An arginine near the end of the target chain, set in a strand beside a lysine-rich helix, was the landmark of this site. The target was the C-terminal region of a Chitinophaga TonB protein, and the binder was a nanobody. All structures were modelled, so every effect on binding described here is a prediction, not a measurement.

Target: MNVFTQVDHMPEYPGGKAALAKFLVKNFRYPEQEQFQATFFCRFVIDTTGKVIAAGILNKSLAEWSPAERALVNAVTKMPKWKPGSCAGKVVPVLFVLPLRL

Starting nanobody: QVQLVESGGGLVQAGGSLRLSCAASGSILYIDIMGWYRQAPGKQREVVATSKDDGITNYADSVKGRFTISRDNDKNTVDLQMNNLKPEDTADYYCRATAITEGFLYGAYWGQGTQVTVSS

Backbone model:
């Protein structure tokens, strides 16, 4: 599968970035009073139908995932369909890297 | 990247009322919790009242029935109506919000505080 990383129109979560942020808070419990500064790089593909596939943590195998990273991947797999990305007027599968800082 | 601007503090007689207001601005994607905290001289900072975006509120026992928190998600504001004020309510009052900003950074943000003084 030829997966794109830069396209004319990136995939869009239904309701935009604000709706995505709300989804993440409700599905990947953010620490309320923590001083932790951790960055998680969740990667996934938005396919041509808008489905989230191939979710994981960038540059890590499953055995290397922390409990927080596993929770993040699980939350990402529960996402509704996105609006797929396009390039030159054609819908294409797009790699999305979601950097979350806690 | 989130600025909280407080207003409404001041000097009031015991039994009186004040309304505190806090407005959040900046590169905000989603505000999770907004609330009010206070710190009296020589005491630890304590939670006064909190409001989640779905309308769930929580109050310290010492203020229940006297204080009312209200939140406007369209304006990104949170207000604290303080009735039947007592000298022990004298403190610096701080607005706090937890939010996700651009770049999906989750954090807690504080206002500079507003002084409430309740004289007997």

Numbering runs sequentially along each chain, without an antibody scheme. Mutations always refer to the binder, and the residues they touch belong to the target. At the start, the binder's CDR1 lay against the helix, while its CDR3 reached both the helix and the strand carrying that arginine, Arg101.

The first variant combined Leu29Trp in CDR1 with Gly103Val in CDR3. Leu29 had rested on Lys17 and Ala21 of the helix, and Gly103 had grazed Pro99. Here is what the pair did: it sharply lowered predicted affinity. No reliable binding pose emerged. Either larger side chain may have crowded the interface.

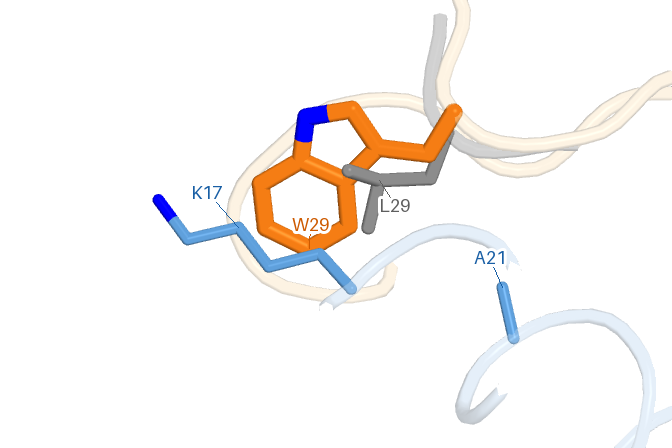
Leu29Trp beside target Lys17 and Ala21, with the old side chain gray, the new one orange and target residues blue. In every panel, a dashed line is a polar contact in that particular model; the text counts only contacts that most of the models share.

Tyr106Leu changed a CDR3 residue that lay against target Tyr30 and shared a backbone hydrogen bond with Arg101. The predicted outcome was no real change in binding. Leucine preserved both interactions and added Leu102, while binder Asp32 formed a salt bridge with Lys26. The aromatic ring seemed dispensable, but the mutation was not kept.

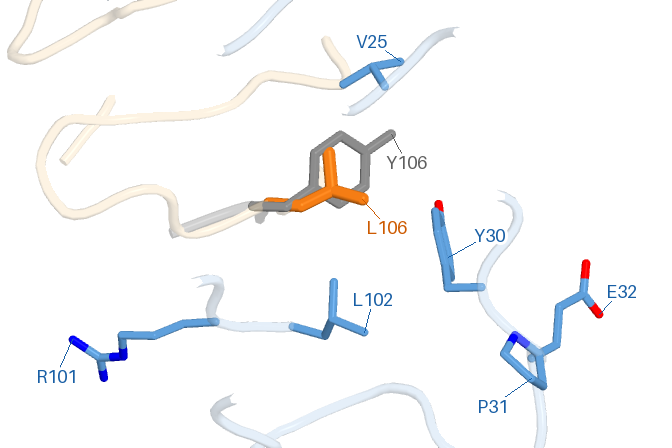
Tyr106Leu with target Tyr30, Arg101 and Leu102.

Ile100Val shortened a CDR3 side chain touching Ala21, Val25 and target Tyr30. Grafting it onto the starting sequence improved the modelled grip. Valine retained only Ala21, but binder Arg96 gained a salt bridge to Glu34, which binder Ala108 also touched. The smaller residue may have let the loop settle differently. This became the working design.

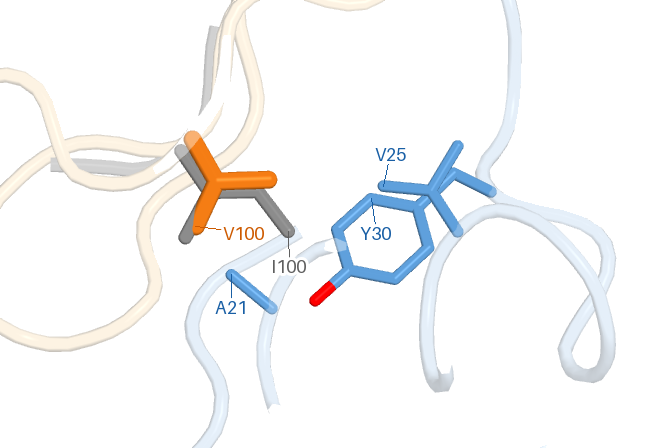
Ile100Val with target Ala21, Val25 and Tyr30.

Gly103Glu put an acid where glycine had skimmed Pro99 and Arg101. With this mutation, binding would probably be unaffected. Glutamate only brushed Arg101 and formed no salt bridge, suggesting that nearby opposite charges need not pair. It was set aside.

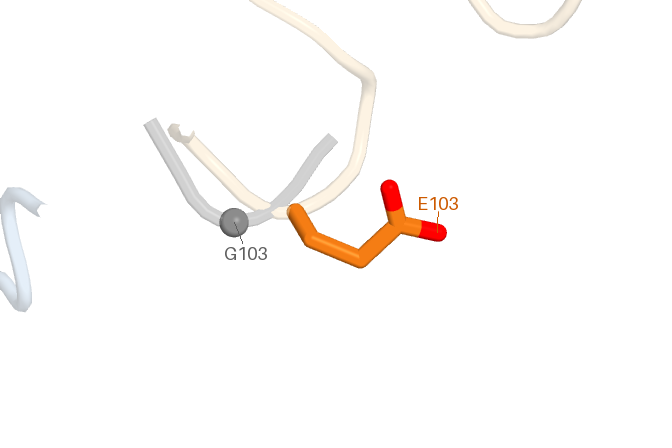
Gly103Glu, with no target residue near enough to draw.

Leu29Arg and Asp32Asn altered CDR1 residues resting on Ala21 and Val25, respectively. The prediction was a large loss of affinity. Asparagine still met Val25, but arginine now lay against Lys17. Repulsion between those positive charges was a plausible cause, although removing an acid near the lysine-rich helix could also have contributed.

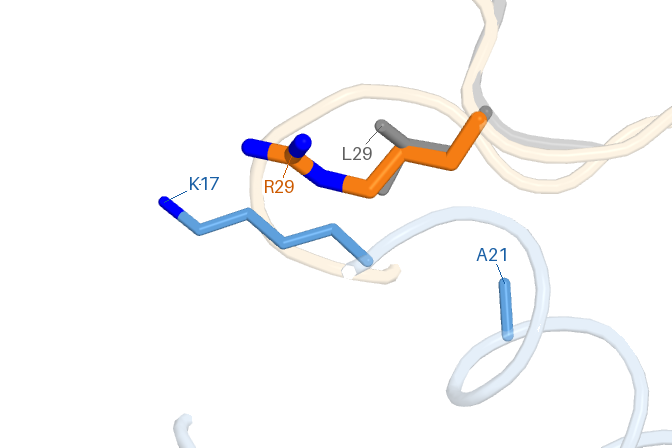
Leu29Arg with target Lys17 and Ala21.

Next came Leu29Gly with Tyr106Met. Leu29 had covered Ala21, while Tyr106 touched Val25 and target Tyr30 and bonded to Arg101. Versus the working design, this variant was probably a much weaker binder. Glycine merely grazed Ala18, and methionine shifted to Leu100 and Leu102, keeping the backbone bond. New polar contacts to Lys26 apparently could not offset the packing that both positions gave up on the helix.

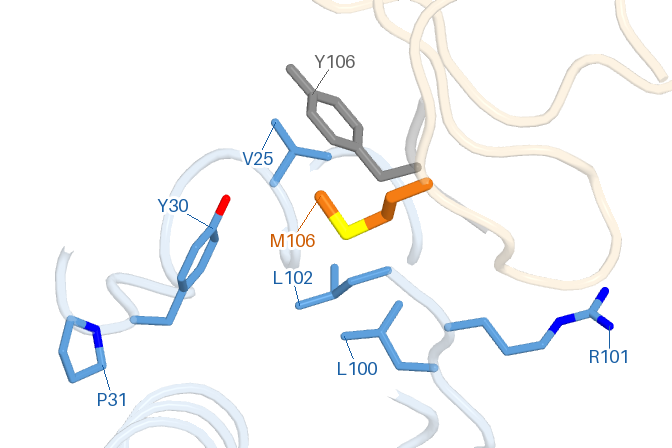
Tyr106Met with target Val25, Tyr30, Leu100, Arg101 and Leu102.

Tyr30Phe removed the hydroxyl from a binder ring lying over Ala21, Lys22 and Val25, and Leu105Thr replaced a residue leaning on Arg101. Together they raised predicted affinity. Both new residues kept the same partners, so the contacts did not explain the gain. Phenylalanine may have suited the largely nonpolar patch, and threonine a strand-like backbone, but neither was tested alone. Both entered the working design.

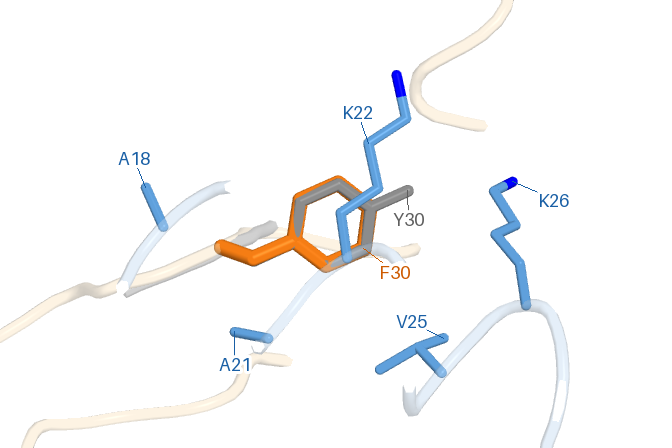
Tyr30Phe with target Ala21, Lys22 and Val25.

Leu29Phe was paired with Phe104Arg. Leu29 had touched Lys17 and Ala21, while Phe104 sat between helix and strand among Lys17, Leu20, Ala21, Leu24, Leu98 and Leu100, its backbone bonded to Arg101. The predicted outcome was a severe loss of binding. The model gave no dependable pose. Burying a charge in that hydrophobic pocket was probably costly, though extra bulk at 29 could have shared the blame.

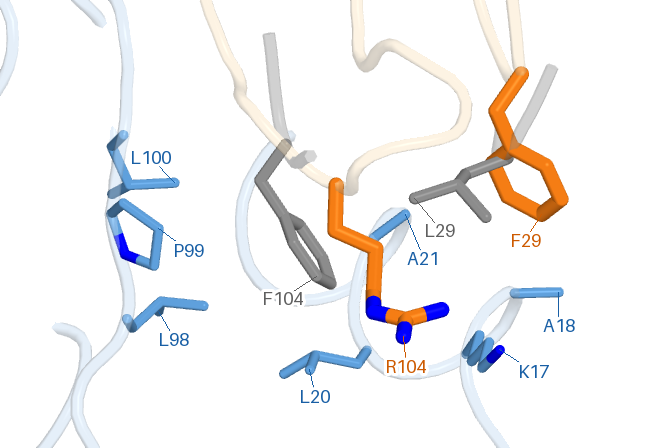
Phe104Arg and Leu29Phe with target Lys17, Leu20, Ala21, Leu98 and Leu100.

Phe30Leu and Gly103Asn replaced the ring over Ala21, Lys22 and Val25 and the glycine skirting Pro99 and Arg101. Adding them to the working design greatly loosened its predicted grip. Both positions kept their neighbors, but Asp53 in the binder's CDR2 lost a salt bridge to Lys26. Leucine may have covered the helix less well than a flat ring, although asparagine's part was unresolved.

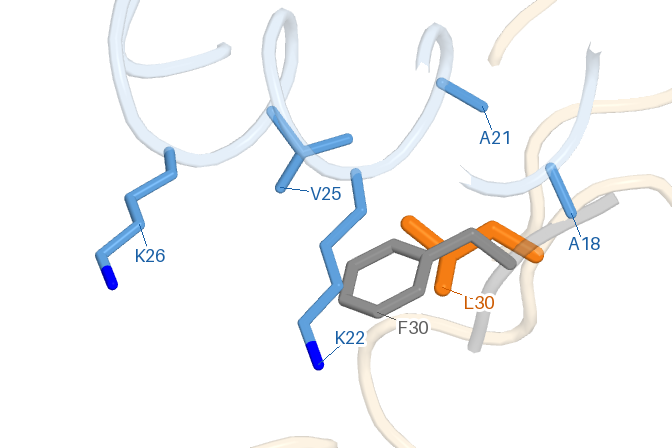
Phe30Leu with target Ala21, Lys22, Val25 and Lys26.

Asp32Gly removed a side chain that had rested on Val25. Binding would probably be compromised by this mutation. Glycine made no lasting contact with the target. The lost packing, lost negative charge or a floppier CDR1 could each have accounted for the decline.

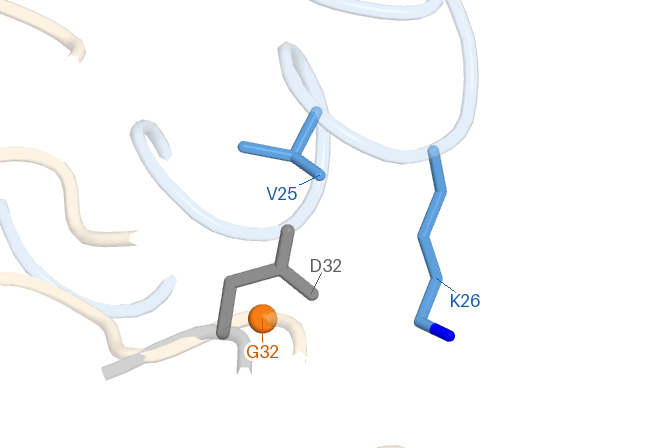
Asp32Gly with target Val25 and Lys26.

Phe30Leu, at the position over Ala21, Lys22 and Val25, was then combined with Asp54Ser, at a CDR2 position just reaching Lys26. The prediction was a loss of affinity. Leucine kept its partners, serine lost contact, and the binder shifted. Despite new contacts elsewhere, binder Phe104 came away from Ala21, Leu24 and Leu100. That partial exit from the pocket offered a likely explanation.

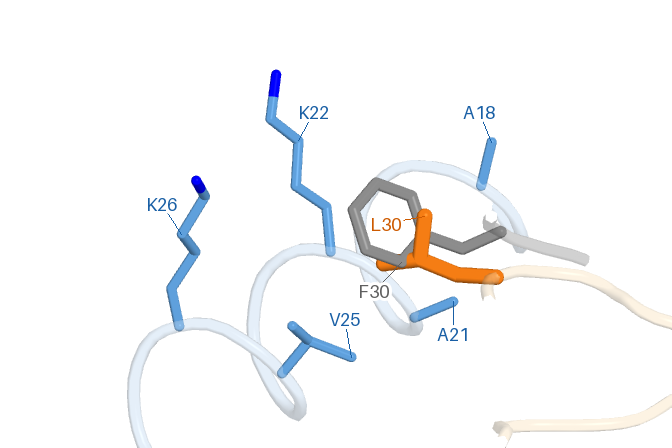
Phe30Leu with target Ala18, Ala21, Lys22 and Val25.

Tyr106Leu returned alongside Gly107Arg. Tyr106 had touched Val25 and target Tyr30 and bonded to Arg101, whereas Gly107 had no stable partner. Against the working design, this variant was probably the stronger binder. Leucine met target Tyr30 and Leu102 and kept the backbone bond. Arginine lay along Leu102 and hydrogen-bonded to its backbone. Since Tyr106Leu alone had been neutral in an earlier background, arginine seemed the likelier contributor. Both were carried forward.

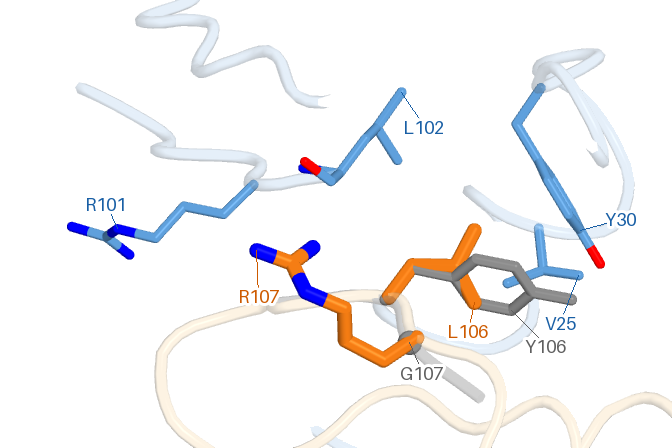
Tyr106Leu and Gly107Arg with target Val25, Tyr30, Arg101 and Leu102.

Asp32Met and Leu106Met changed the residue on Val25 and the one against target Tyr30 and Leu102. The pair steeply lowered predicted affinity. Both methionines retained those contacts, although binder Phe30 lost Ala21. So small a rearrangement did not readily explain the drop, but the missing acid or the more flexible side chains may have mattered.

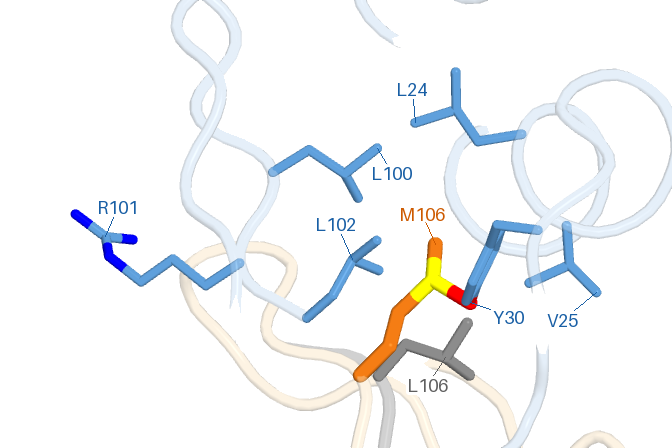
Leu106Met with target Tyr30, Arg101 and Leu102.

Gly103Ser altered a residue whose backbone by now hydrogen-bonded to Arg101. The computed outcome was essentially unchanged binding. Serine kept that bond, as might be expected of a main-chain interaction. Binder Leu106 gained Val25 while binder Phe104 lost Leu100. Glycine stayed in the working design.

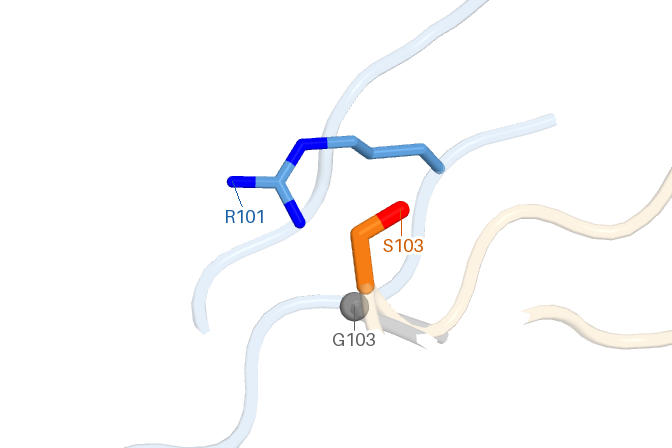
Gly103Ser with target Arg101.

Arg96Gln and Phe104Val replaced the salt-bridge partner of Glu34 and the ring in the hydrophobic pocket. Grafting them onto the working design badly weakened its modelled grip. No credible pose was found. Glutamine lacked the charge for the bridge, and valine was probably too short to fill the pocket, but their effects could not be separated.

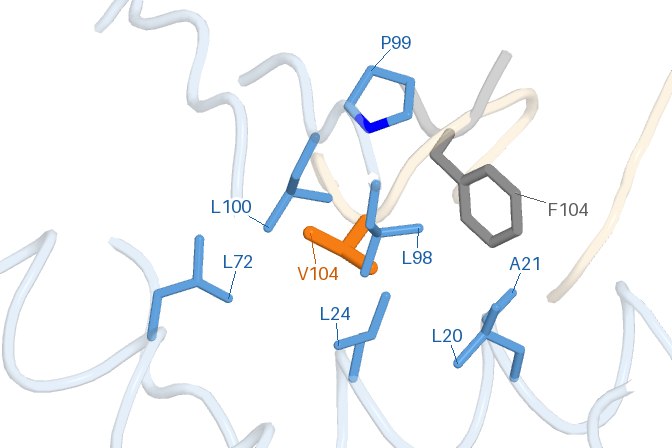
Phe104Val laid onto the earlier design's pose, with target Leu20, Ala21, Leu24, Leu98 and Leu100.

Phe30Gln came with Ala108Tyr. Phe30 had covered Ala21, Lys22 and Val25, and Ala108 no longer had a consistent contact. With these mutations, binding would probably suffer. Tyrosine reached target Glu32 and Glu34 and hydrogen-bonded to the backbone of Pro31 and Glu32. However, glutamine let go of Val25, and binder Asp53 lost Lys26. Weaker coverage of the helix apparently outweighed the new loop contacts.

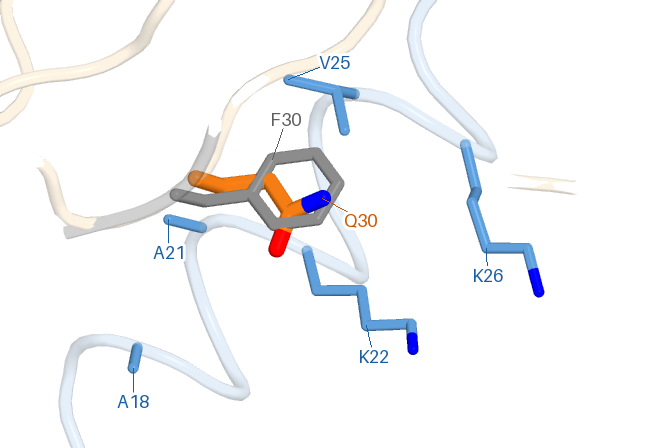
Phe30Gln with target Ala21, Lys22, Val25 and Lys26.

Thr105Phe and Arg107Glu changed the residues resting on Arg101 and holding Leu102. The prediction was reduced affinity. Phenylalanine still met Arg101, but glutamate only grazed it and gave up Leu102, and binder Gly103 lost its bond to Arg101. An acid cannot donate arginine's hydrogen bond to a backbone carbonyl, which may have loosened this end of the interface.

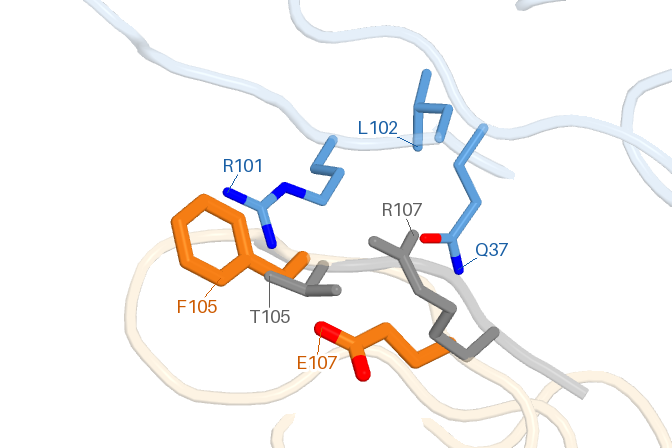
Arg107Glu and Thr105Phe with target Gln37, Arg101 and Leu102.

Asp54Leu and Ala108Ser changed a residue at the fringe of Lys26 and one with no regular partner. Compared with the working design, this variant was probably the weaker binder. Leucine settled against Lys26, while serine remained unengaged. An acid may have suited that positive surroundings better than a hydrophobic side chain, although the mutations were not separated.

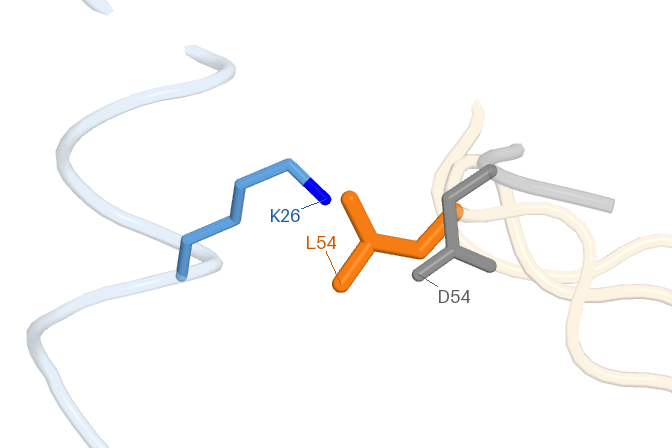
Asp54Leu with target Lys26.

The best design overall carried Tyr30Phe, Ile100Val, Leu105Thr, Tyr106Leu and Gly107Arg. It was predicted to bind far better than the start, with moderate confidence in its modelled interface.

Final nanobody: QVQLVESGGGLVQAGGSLRLSCAASGSILFIDIMGWYRQAPGKQREVVATSKDDGITNYADSVKGRFTISRDNDKNTVDLQMNNLKPEDTADYYCRATAVTEGFTLRAYWGQGTQVTVSS

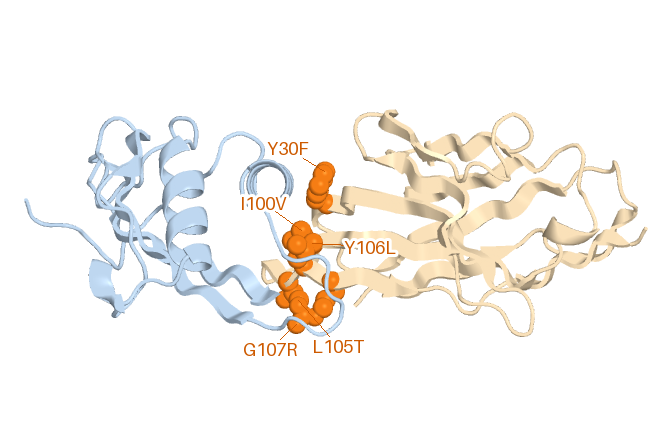
The final complex, with the target pale blue, the binder pale orange and side chains differing from the start as orange spheres.

For this target, the predictions favored a large hydrophobic ring at binder position 104, filling the pocket between helix and strand. Along the helix they favored leucine at 29, phenylalanine at 30 and a compact valine at 100. Along the strand they favored backbone bonds to Arg101, with threonine at 105, leucine at 106 and an arginine at 107 reaching Leu102. Position 103 tolerated glycine, serine or glutamate. Around the rim, binder Glu102 paired with Lys17, Asp53 with Lys22 and Lys26, and Arg96 with Glu34, while aspartates were best retained at 32 and 54.

The predictions argued against charge or a short side chain at 104, a positive charge facing Lys17, bulky rings or glycine at 29, losing the ring at 30, methionine at 106 and an acid at 107. These warnings came from paired mutations, so each remains an inference.